The target is single-stranded DNA-binding protein from Pseudomonadota.

Target sequence: MDRASFELIGNVGKLEIKPTNSGRQVAIISLATSERWKTEDGEKHERTYWHRVAVFAPAKVALIASMVQQGTRLRLVGQIRPGSWEDERGQTRYTVEFVISGVGEVEILARGKPKADAERAADKANASGSTGSARRTPA

Starting nanobody, numbered sequentially along its chain: EVQLVESGGGLVQPGGSLRLSCAASGGTSSNYVMGWFRQAPGKEREFVAAILLSDGSPAYADSVKGRFTISADNSKNTAYLQMNSLKPEDTAVYYCAKFVYWNATDWGQGTLVTVSS

Predicted structure:
Amino acid sequence: MDRASFELIGNVGKLEIKPTNSGRQVAIISLATSERWKTEDGEKHERTYWHRVAVFAPAKVALIASMVQQGTRLRLVGQIRPGSWEDERGQTRYTVEFVISGVGEVEILARGKPKADAERAADKANASGSTGSARRTPA
Amino acid sequence: EVQLVESGGGLVQPGGSLRLSCAASGGTSSNYVMGWFRQAPGKEREFVAAILLSDGSPAYADSVKGRFTISADNSKNTAYLQMNSLKPEDTAVYYCAKFVYWNATDWGQGTLVTVSS
């Protein structure tokens, strides 16, 4: 049996509820996942990836719209759907879509304190990119 | 293997109140959602309210927010929908459902709510 599936476990960044051409709604979820590792000298590193997931099943869309917010931790299982389109210069551009329909799975793992997690990640990224003015002499 | 029984429907005047109950038997997962949907004659089933059983977090459709309150008693495996300030457009058959991974397992038989003068 053929299969092209994804599983994502991460935290919601942005949630949009949009109409489709059929008049039904789609939920668009931006989900952050992180990789963590140590170098041989013990230094800890982290990299965050953002994933866009489209949810089409009407009951799932309604539950997402009502129960999911920034920072909610989700497990999402669905289908990988490659696509393509032609740009203004006639070049083919390739896409990969993550889609949840009637057979996919959604699970809330934690409601948590979503702003604190997102702010902590943003603060860490800013701190590593801007070091000058943050290092003030104490006196 | 999960059975759902709705109760509490009836005839009520506009502005009145009703409390619906949904008792579930079977099932042991604490990480699932119980929810209420309703269907008026000739219309599609629409979402009303849901509750995440692990932490009691509620969710509501815009049309009922501020008027309806969902709650759960995990010791009795029961969800409740308190419906206040009822309007004629709330007239429908109300169904409860249990969602595992946000896929409905079974629907109840429904309980009729009629809001009429």
């Amino acid at each position: 049996m053929d299969r092209a599936s994804f599983e994502l476990i991460g935290n919601v960044g942005k949630l949009e509820i949009k109409p489709t051409n059929s008049g039904r709604q789609v939920a668009i979820i931006s989900l952050a996942t992180s990789e963590r590792w140590k170098t041989e000298d013990g230094e800890k590193h982290e990299r965050t990836y953002w994933h866009r997931v489209a949810v089409f099943a009407p009951a799932k869309v309604a539950l997402i719209a009502s129960m999911v917010q920034q920072g909610t931790r989700l497990r999402l299982v669905g289908q990988i759907r490659p696509g393509s389109w032609e740009d203004e210069r006639g070049q083919t551009r390739y896409t990969v879509e993550f889609v949840i329909s009637g057979v996919g799975e959604v699970e809330i793992l934690a409601r948590g304190k979503p702003k604190a997690d997102a702010e902590r990640a943003a603060d860490k990224a800013n701190a590593s990119g801007s070091t000058g003015s943050a290092r003030r002499t104490p006196a | 293997e999960v059975q759902l029984v709705e109760s509490g429907g009836g005839l009520v005047q506009p502005g009145g109140s009703l409390r619906l109950s949904c008792a579930a038997s079977g099932g042991t997962s604490s990480n699932y959602v119980m929810g209420w949907f309703r269907q008026a004659p000739g219309k599609e089933r629409e979402f009303v309210a849901a509750i995440l059983l692990s932490d009691g977090s509620p969710a509501y459709a815009d049309s009922v927010k501020g008027r309806f309150t969902i709650s759960a008693d995990n010791s009795k495996n029961t969800a409740y929908l308190q419906m206040n300030s009822l309007k004629p457009e709330d007239t429908a058959v109300y169904y409860c459902a249990k969602f595992v991974y946000w896929n409905a397992t079974d629907w109840g038989q429904g309980t009729l709510v009629t809001v009429s003068s």

All structures and outcomes here come from computed models scored at the interface, not from measurements.

## Variant 1: N103R

Problem: How does N103R, in the binder's CDR3, compare with the starting design?

Solution: It is inferior by the score, so the starting design remains the incumbent. N103 only grazes target G102, and with arginine the binder cannot be placed reliably. A long, positive side chain may be unwelcome near target K60.

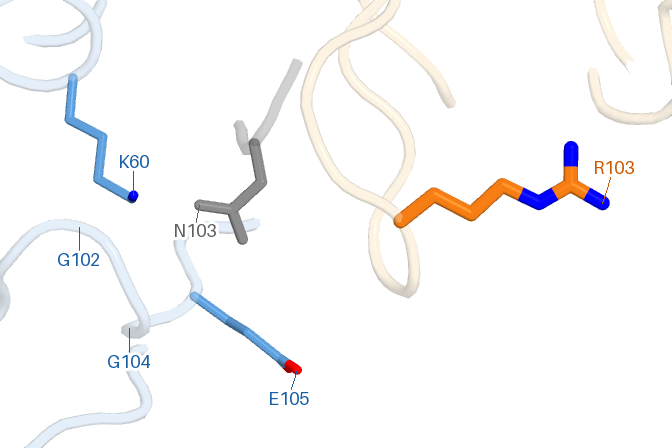
N103R overlaid on the earlier pose near target K60 and G102, with the old side chain gray, the new one orange and target residues blue. Dashes in these pictures mark polar contacts in a single prediction; the text follows the consensus of the predictions, so the two can differ.

## Variant 2: V33I and Y101N

Problem: What follows from pairing V33I in CDR1 with Y101N in CDR3?

Solution: The variant is predicted to bind more tightly and becomes the incumbent. Binder position 33 trades target M67 for L63 on the same helix. N101 keeps tyrosine's packing against target E105, adds a hydrogen bond to it, and pairs backbone to backbone with target strand residue V106. Binder D55 gains a salt bridge to target R111, while binder F47 and L52 lose target S66 and R111, respectively. Neither edit can be credited alone.

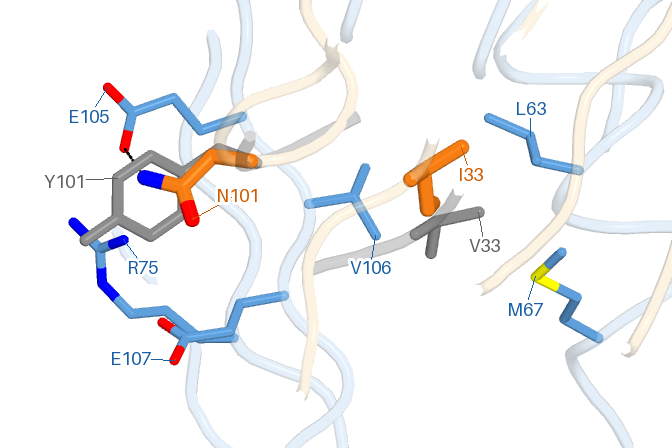
V33I and Y101N with target L63, M67, E105 and V106.

## Variant 3: N101L

Problem: How does the similarly sized but nonpolar N101L fare in CDR3?

Solution: It is far inferior by the score and is dropped. N101 hydrogen-bonds to target E105 and the V106 backbone, whereas leucine yields no dependable pose. A purely hydrophobic side chain probably suits this acidic strand poorly.

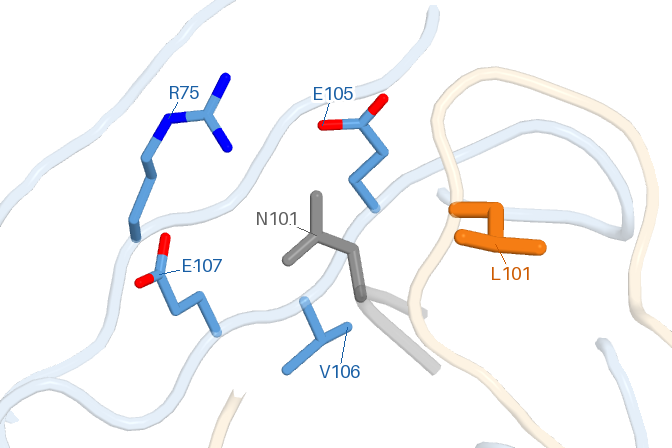
N101L overlaid on the earlier pose near target E105, V106 and E107.

## Variant 4: P58L and F99A

Problem: What do P58L in CDR2 and F99A in CDR3 do together?

Solution: Predicted binding is much weaker, and the incumbent stands. There, the binder's P58 backbone hydrogen-bonds to target S66, and its F99 rests on target L63. The variant's placement is uncertain. Losing proline's rigidity, the aromatic ring or both could be responsible.

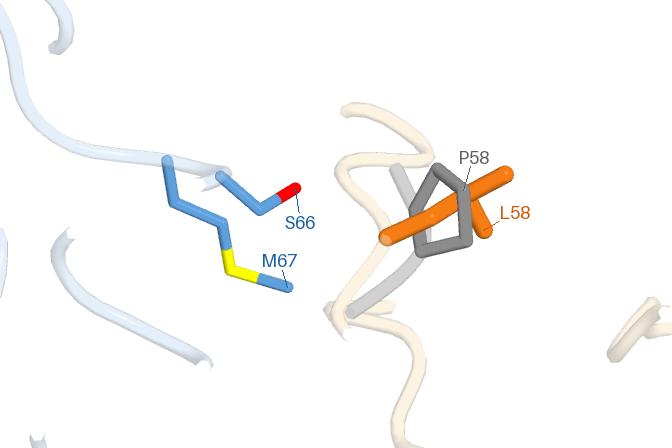
P58L overlaid on the earlier pose beside target S66 and M67.

## Variant 5: A50S and L52V

Problem: How does the design respond to A50S with L52V, both in CDR2?

Solution: By the score it is far inferior, so neither edit is kept. Binder A50 brushes target L63 and binder L52 lies against target M67, but the variant has no trustworthy pose. Adding a hydroxyl and shortening a side chain may both work against this hydrophobic patch.

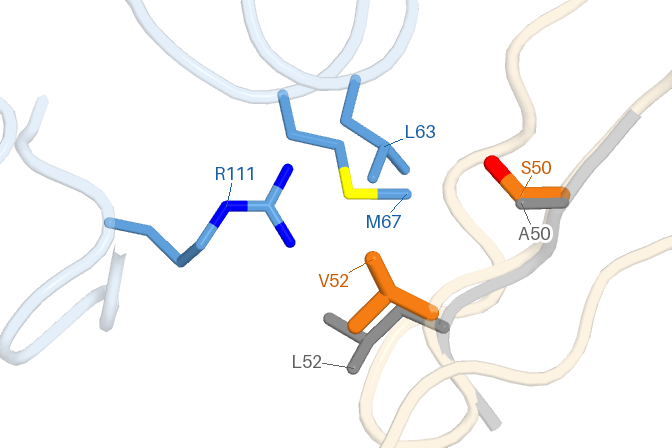
A50S and L52V overlaid on the earlier pose near target L63, M67 and R111.

## Variant 6: F99Y

Problem: F99Y adds a hydroxyl to a CDR3 ring. With what result?

Solution: The variant is predicted to bind more weakly and is set aside. Phenylalanine contacts target L63, whereas tyrosine meets target A59 instead. That small alanine presumably offers the ring less hydrophobic surface.

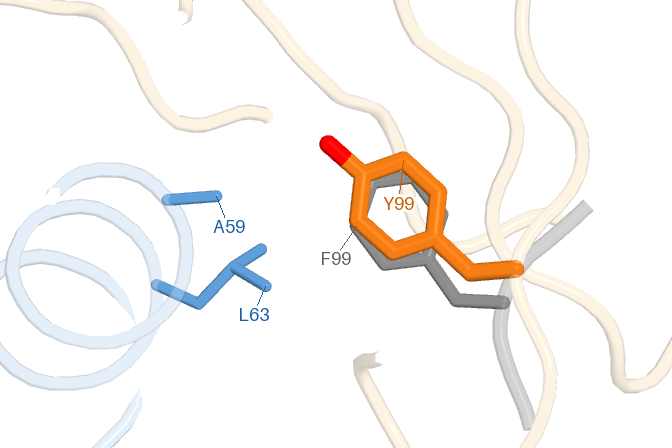
F99Y with target A59 and L63.

## Variant 7: S57R

Problem: What is the effect of S57R in CDR2?

Solution: It is superior by the score and joins the incumbent. Serine contacts target M67 and hydrogen-bonds to target R111. Arginine gives up that bond but lies across both target S66 and M67. The broader packing seems to outweigh bringing its positive charge near R111.

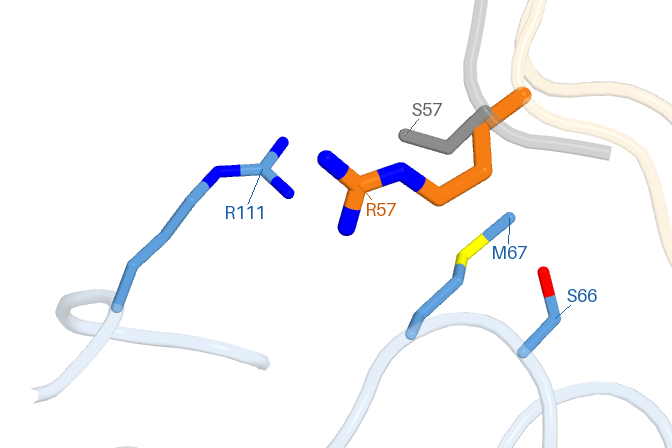
S57R with target S66, M67 and R111.

## Variant 8: A59G

Problem: What happens when A59G removes a methyl group from the binder's CDR2?

Solution: Weaker binding is predicted, so alanine stays. Its methyl sits against target A62 and L63, while glycine merely skims target S66 and M67. The binder's framework contacts rearrange, and its D55 loses the salt bridge to target R111. The methyl may help seat the binder on the helix.

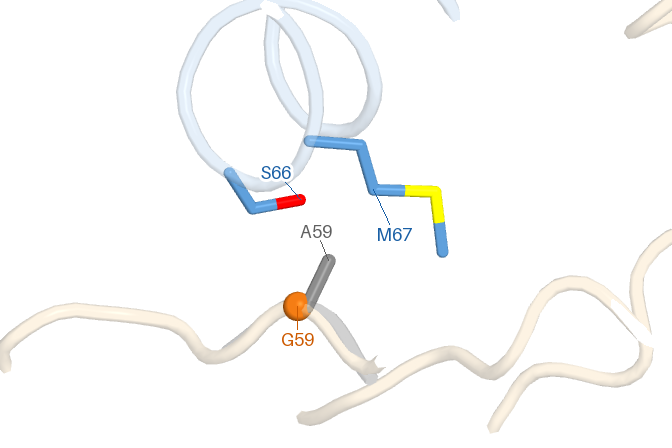
A59G near target S66 and M67, with the old binder overlaid on the new pose.

## Variant 9: R57N and F99Y

Problem: Where does combining R57N in CDR2 with F99Y in CDR3 leave the design?

Solution: It is far inferior by the score, and both edits are discarded. N57 keeps target M67 but loses target S66, along with the like-charge approach to target R111. Either ring at binder position 99 makes only faint contact here. F99Y is unfavorable alone in variant 6, so the loss cannot simply be assigned to R57N.

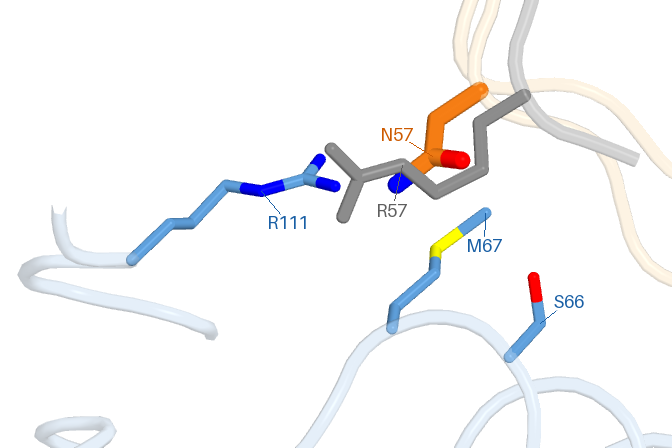
R57N with target S66, M67 and R111.

## Variant 10: A59L

Problem: How does A59L, a larger side chain in the binder's CDR2, compare?

Solution: It is predicted to bind much more weakly and is rejected. Alanine nestles against target A62 and L63, but leucine gives no reliable placement. Since glycine also falls short, this spot appears to suit a methyl group and little more.

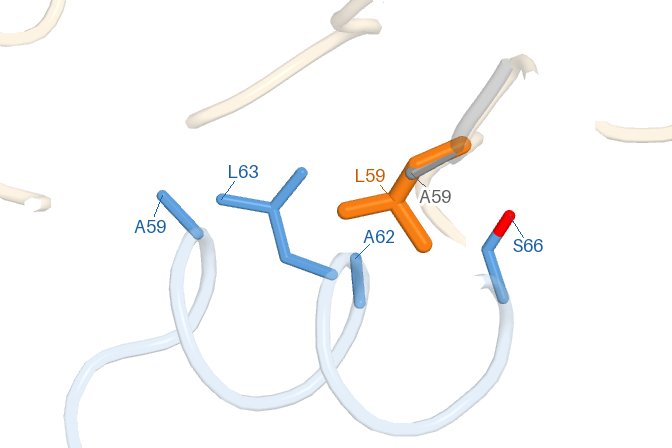
Binder A59L overlaid on the earlier pose near target A62, L63 and S66.

## Variant 11: W102F

Problem: What comes of exchanging aromatic rings in CDR3 through W102F?

Solution: Tighter binding is predicted, making this the new incumbent. Phenylalanine keeps tryptophan's contacts with target L63, I64, M67, V106 and I108, shedding only K60. Binder F37 gains target A59 and binder N101 gains target E107, while binder I33 loses target L63. The smaller, wholly nonpolar ring may fit more comfortably in the hydrophobic groove between helix and strand.

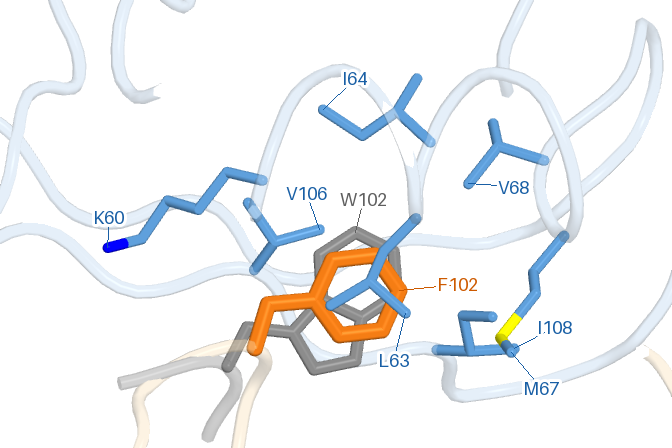
W102F with target K60, L63, I64, M67, V106 and I108.

## Variant 12: A50I

Problem: How does A50I in CDR2 affect the design?

Solution: The score puts it far below the incumbent, which keeps alanine. Isoleucine turns a glancing touch on target L63 into real packing, and other contacts appear. However, binder R57 loses target M67, binder A59 loses target L63, and binder N101 loses its hydrogen bond to target E105. The bulk plausibly wedges the surrounding interface out of place.

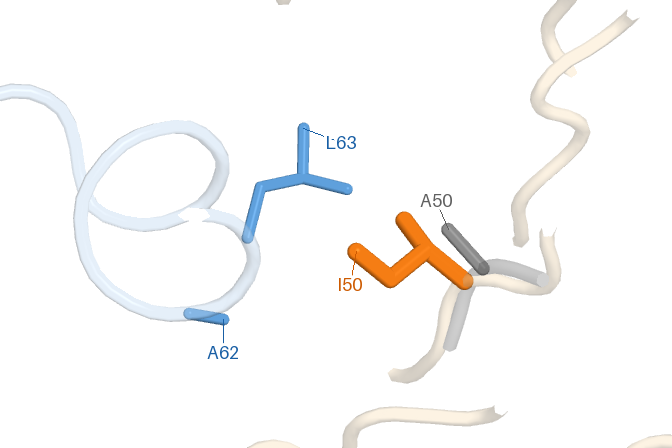
A50I with target A62 and L63.

## Variant 13: D55Q

Problem: D55Q removes a negative charge from CDR2. What follows?

Solution: Predicted binding is about the same, and the incumbent keeps D55. The salt bridge to target R111 dwindles to a slight touch. That charge pair apparently contributes little overall, perhaps because water competes for both partners.

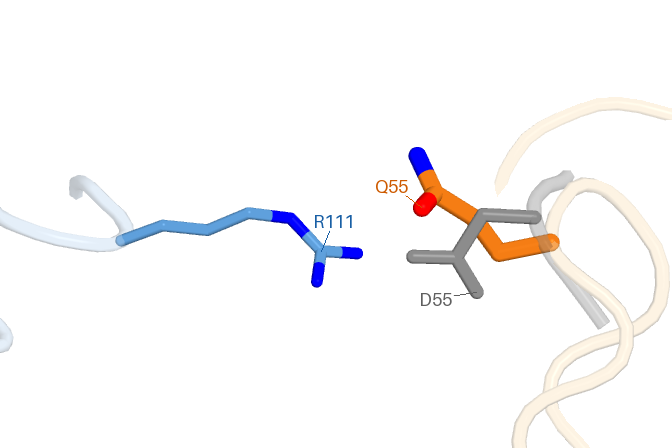
D55Q with target R111.

## Variant 14: F102V

Problem: What does F102V in CDR3 do?

Solution: It is far inferior by the score and is not adopted. Phenylalanine spans the target groove from L63 to I108, whereas valine holds no consistent contact. The pose shifts: binder R57 leaves target M67 for hydrogen bonds with target R111 and G112, and binder P58 loses its bond to target S66. Valine is probably too short to anchor the loop.

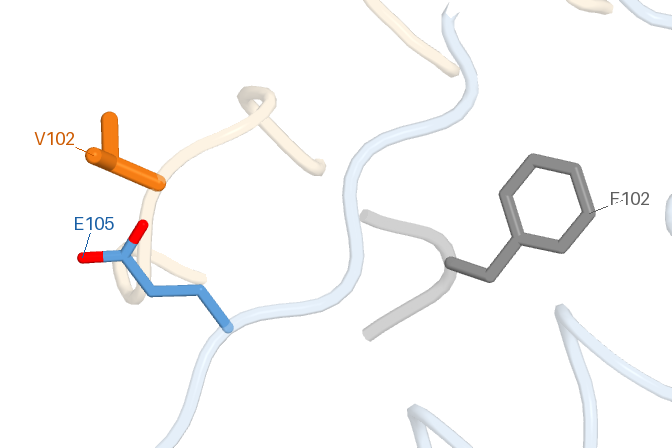
F102V near target E105, with the old binder overlaid on the new pose.

## Variant 15: N101Y

Problem: How does N101Y, restoring the original CDR3 residue, compare?

Solution: The two are about level by the score, so N101 stays. Tyrosine loses the hydrogen bond to target E105 but retains packing on target E105 and E107 and the backbone pairing with V106. Binder F102 also loses target M67. The E105 bond thus looks dispensable here, and the backbone pairing may matter more.

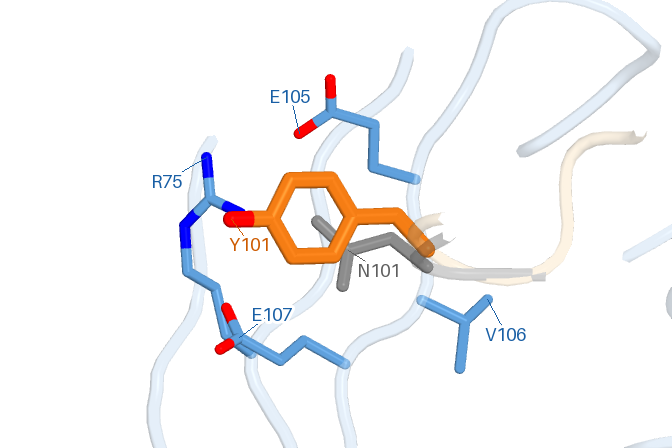
N101Y with target E105, V106 and E107.

## Variant 16: F99R

Problem: What results when F99R puts a positive charge in CDR3?

Solution: Much weaker binding is predicted, and F99 is retained. Arginine abandons target L63 to form a salt bridge with target E107, close to the target's positive R75. Contacts along the target helix are reshuffled. The new charge pair seemingly cannot repay the lost ring packing and nearby repulsion.

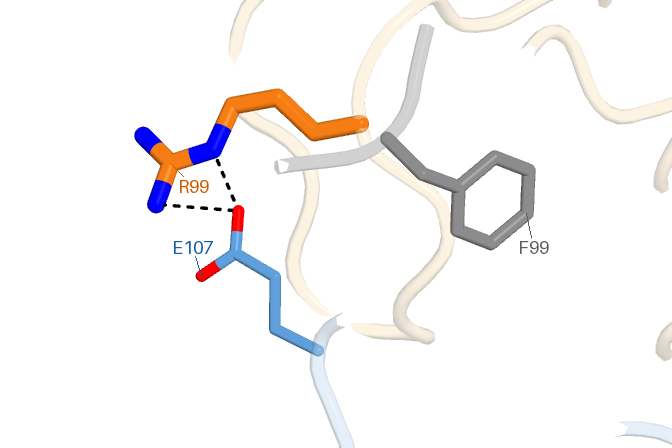
F99R near target E107, with the old binder overlaid on the new pose.

## The final design and what the target wants

The best design is variant 11, carrying V33I, S57R, Y101N and W102F. It is far superior to the start by the score, and its interface is modelled with confidence.

Final sequence: EVQLVESGGGLVQPGGSLRLSCAASGGTSSNYIMGWFRQAPGKEREFVAAILLSDGRPAYADSVKGRFTISADNSKNTAYLQMNSLKPEDTAVYYCAKFVNFNATDWGQGTLVTVSS

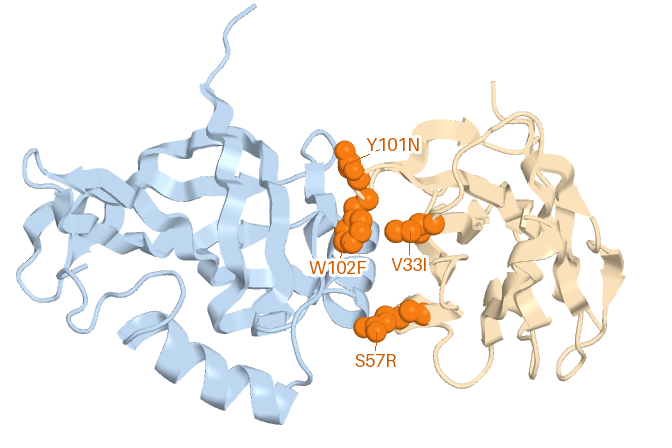
The final complex, with the target pale blue, the binder pale orange and side chains that differ from the start as orange spheres.

The predictions favor an aromatic anchor at binder position 102, filling the groove formed by target L63, I64, M67, V106 and I108, with phenylalanine preferred to tryptophan. Beside it, binder position 101 pairs with the backbone of target V106 and accepts asparagine or tyrosine, both of which carry a polar group. Binder N103 adds hydrogen bonds to target K60 and the G104 backbone.

Along the target helix, the models favor phenylalanine at binder position 99, alanines at 50 and 59, and a long arginine at 57. Binder I33, F37 and F47 supply further packing, and the binder's P58 backbone bonds to target S66. The charge at binder position 55 appears optional.

The predictions argue against valine at binder position 102, leucine at 101, arginine at 103, tyrosine or arginine at 99, glycine at 59, and added bulk at 50 or 59. On this target, they generally reward a snug hydrophobic fit more than a salt bridge.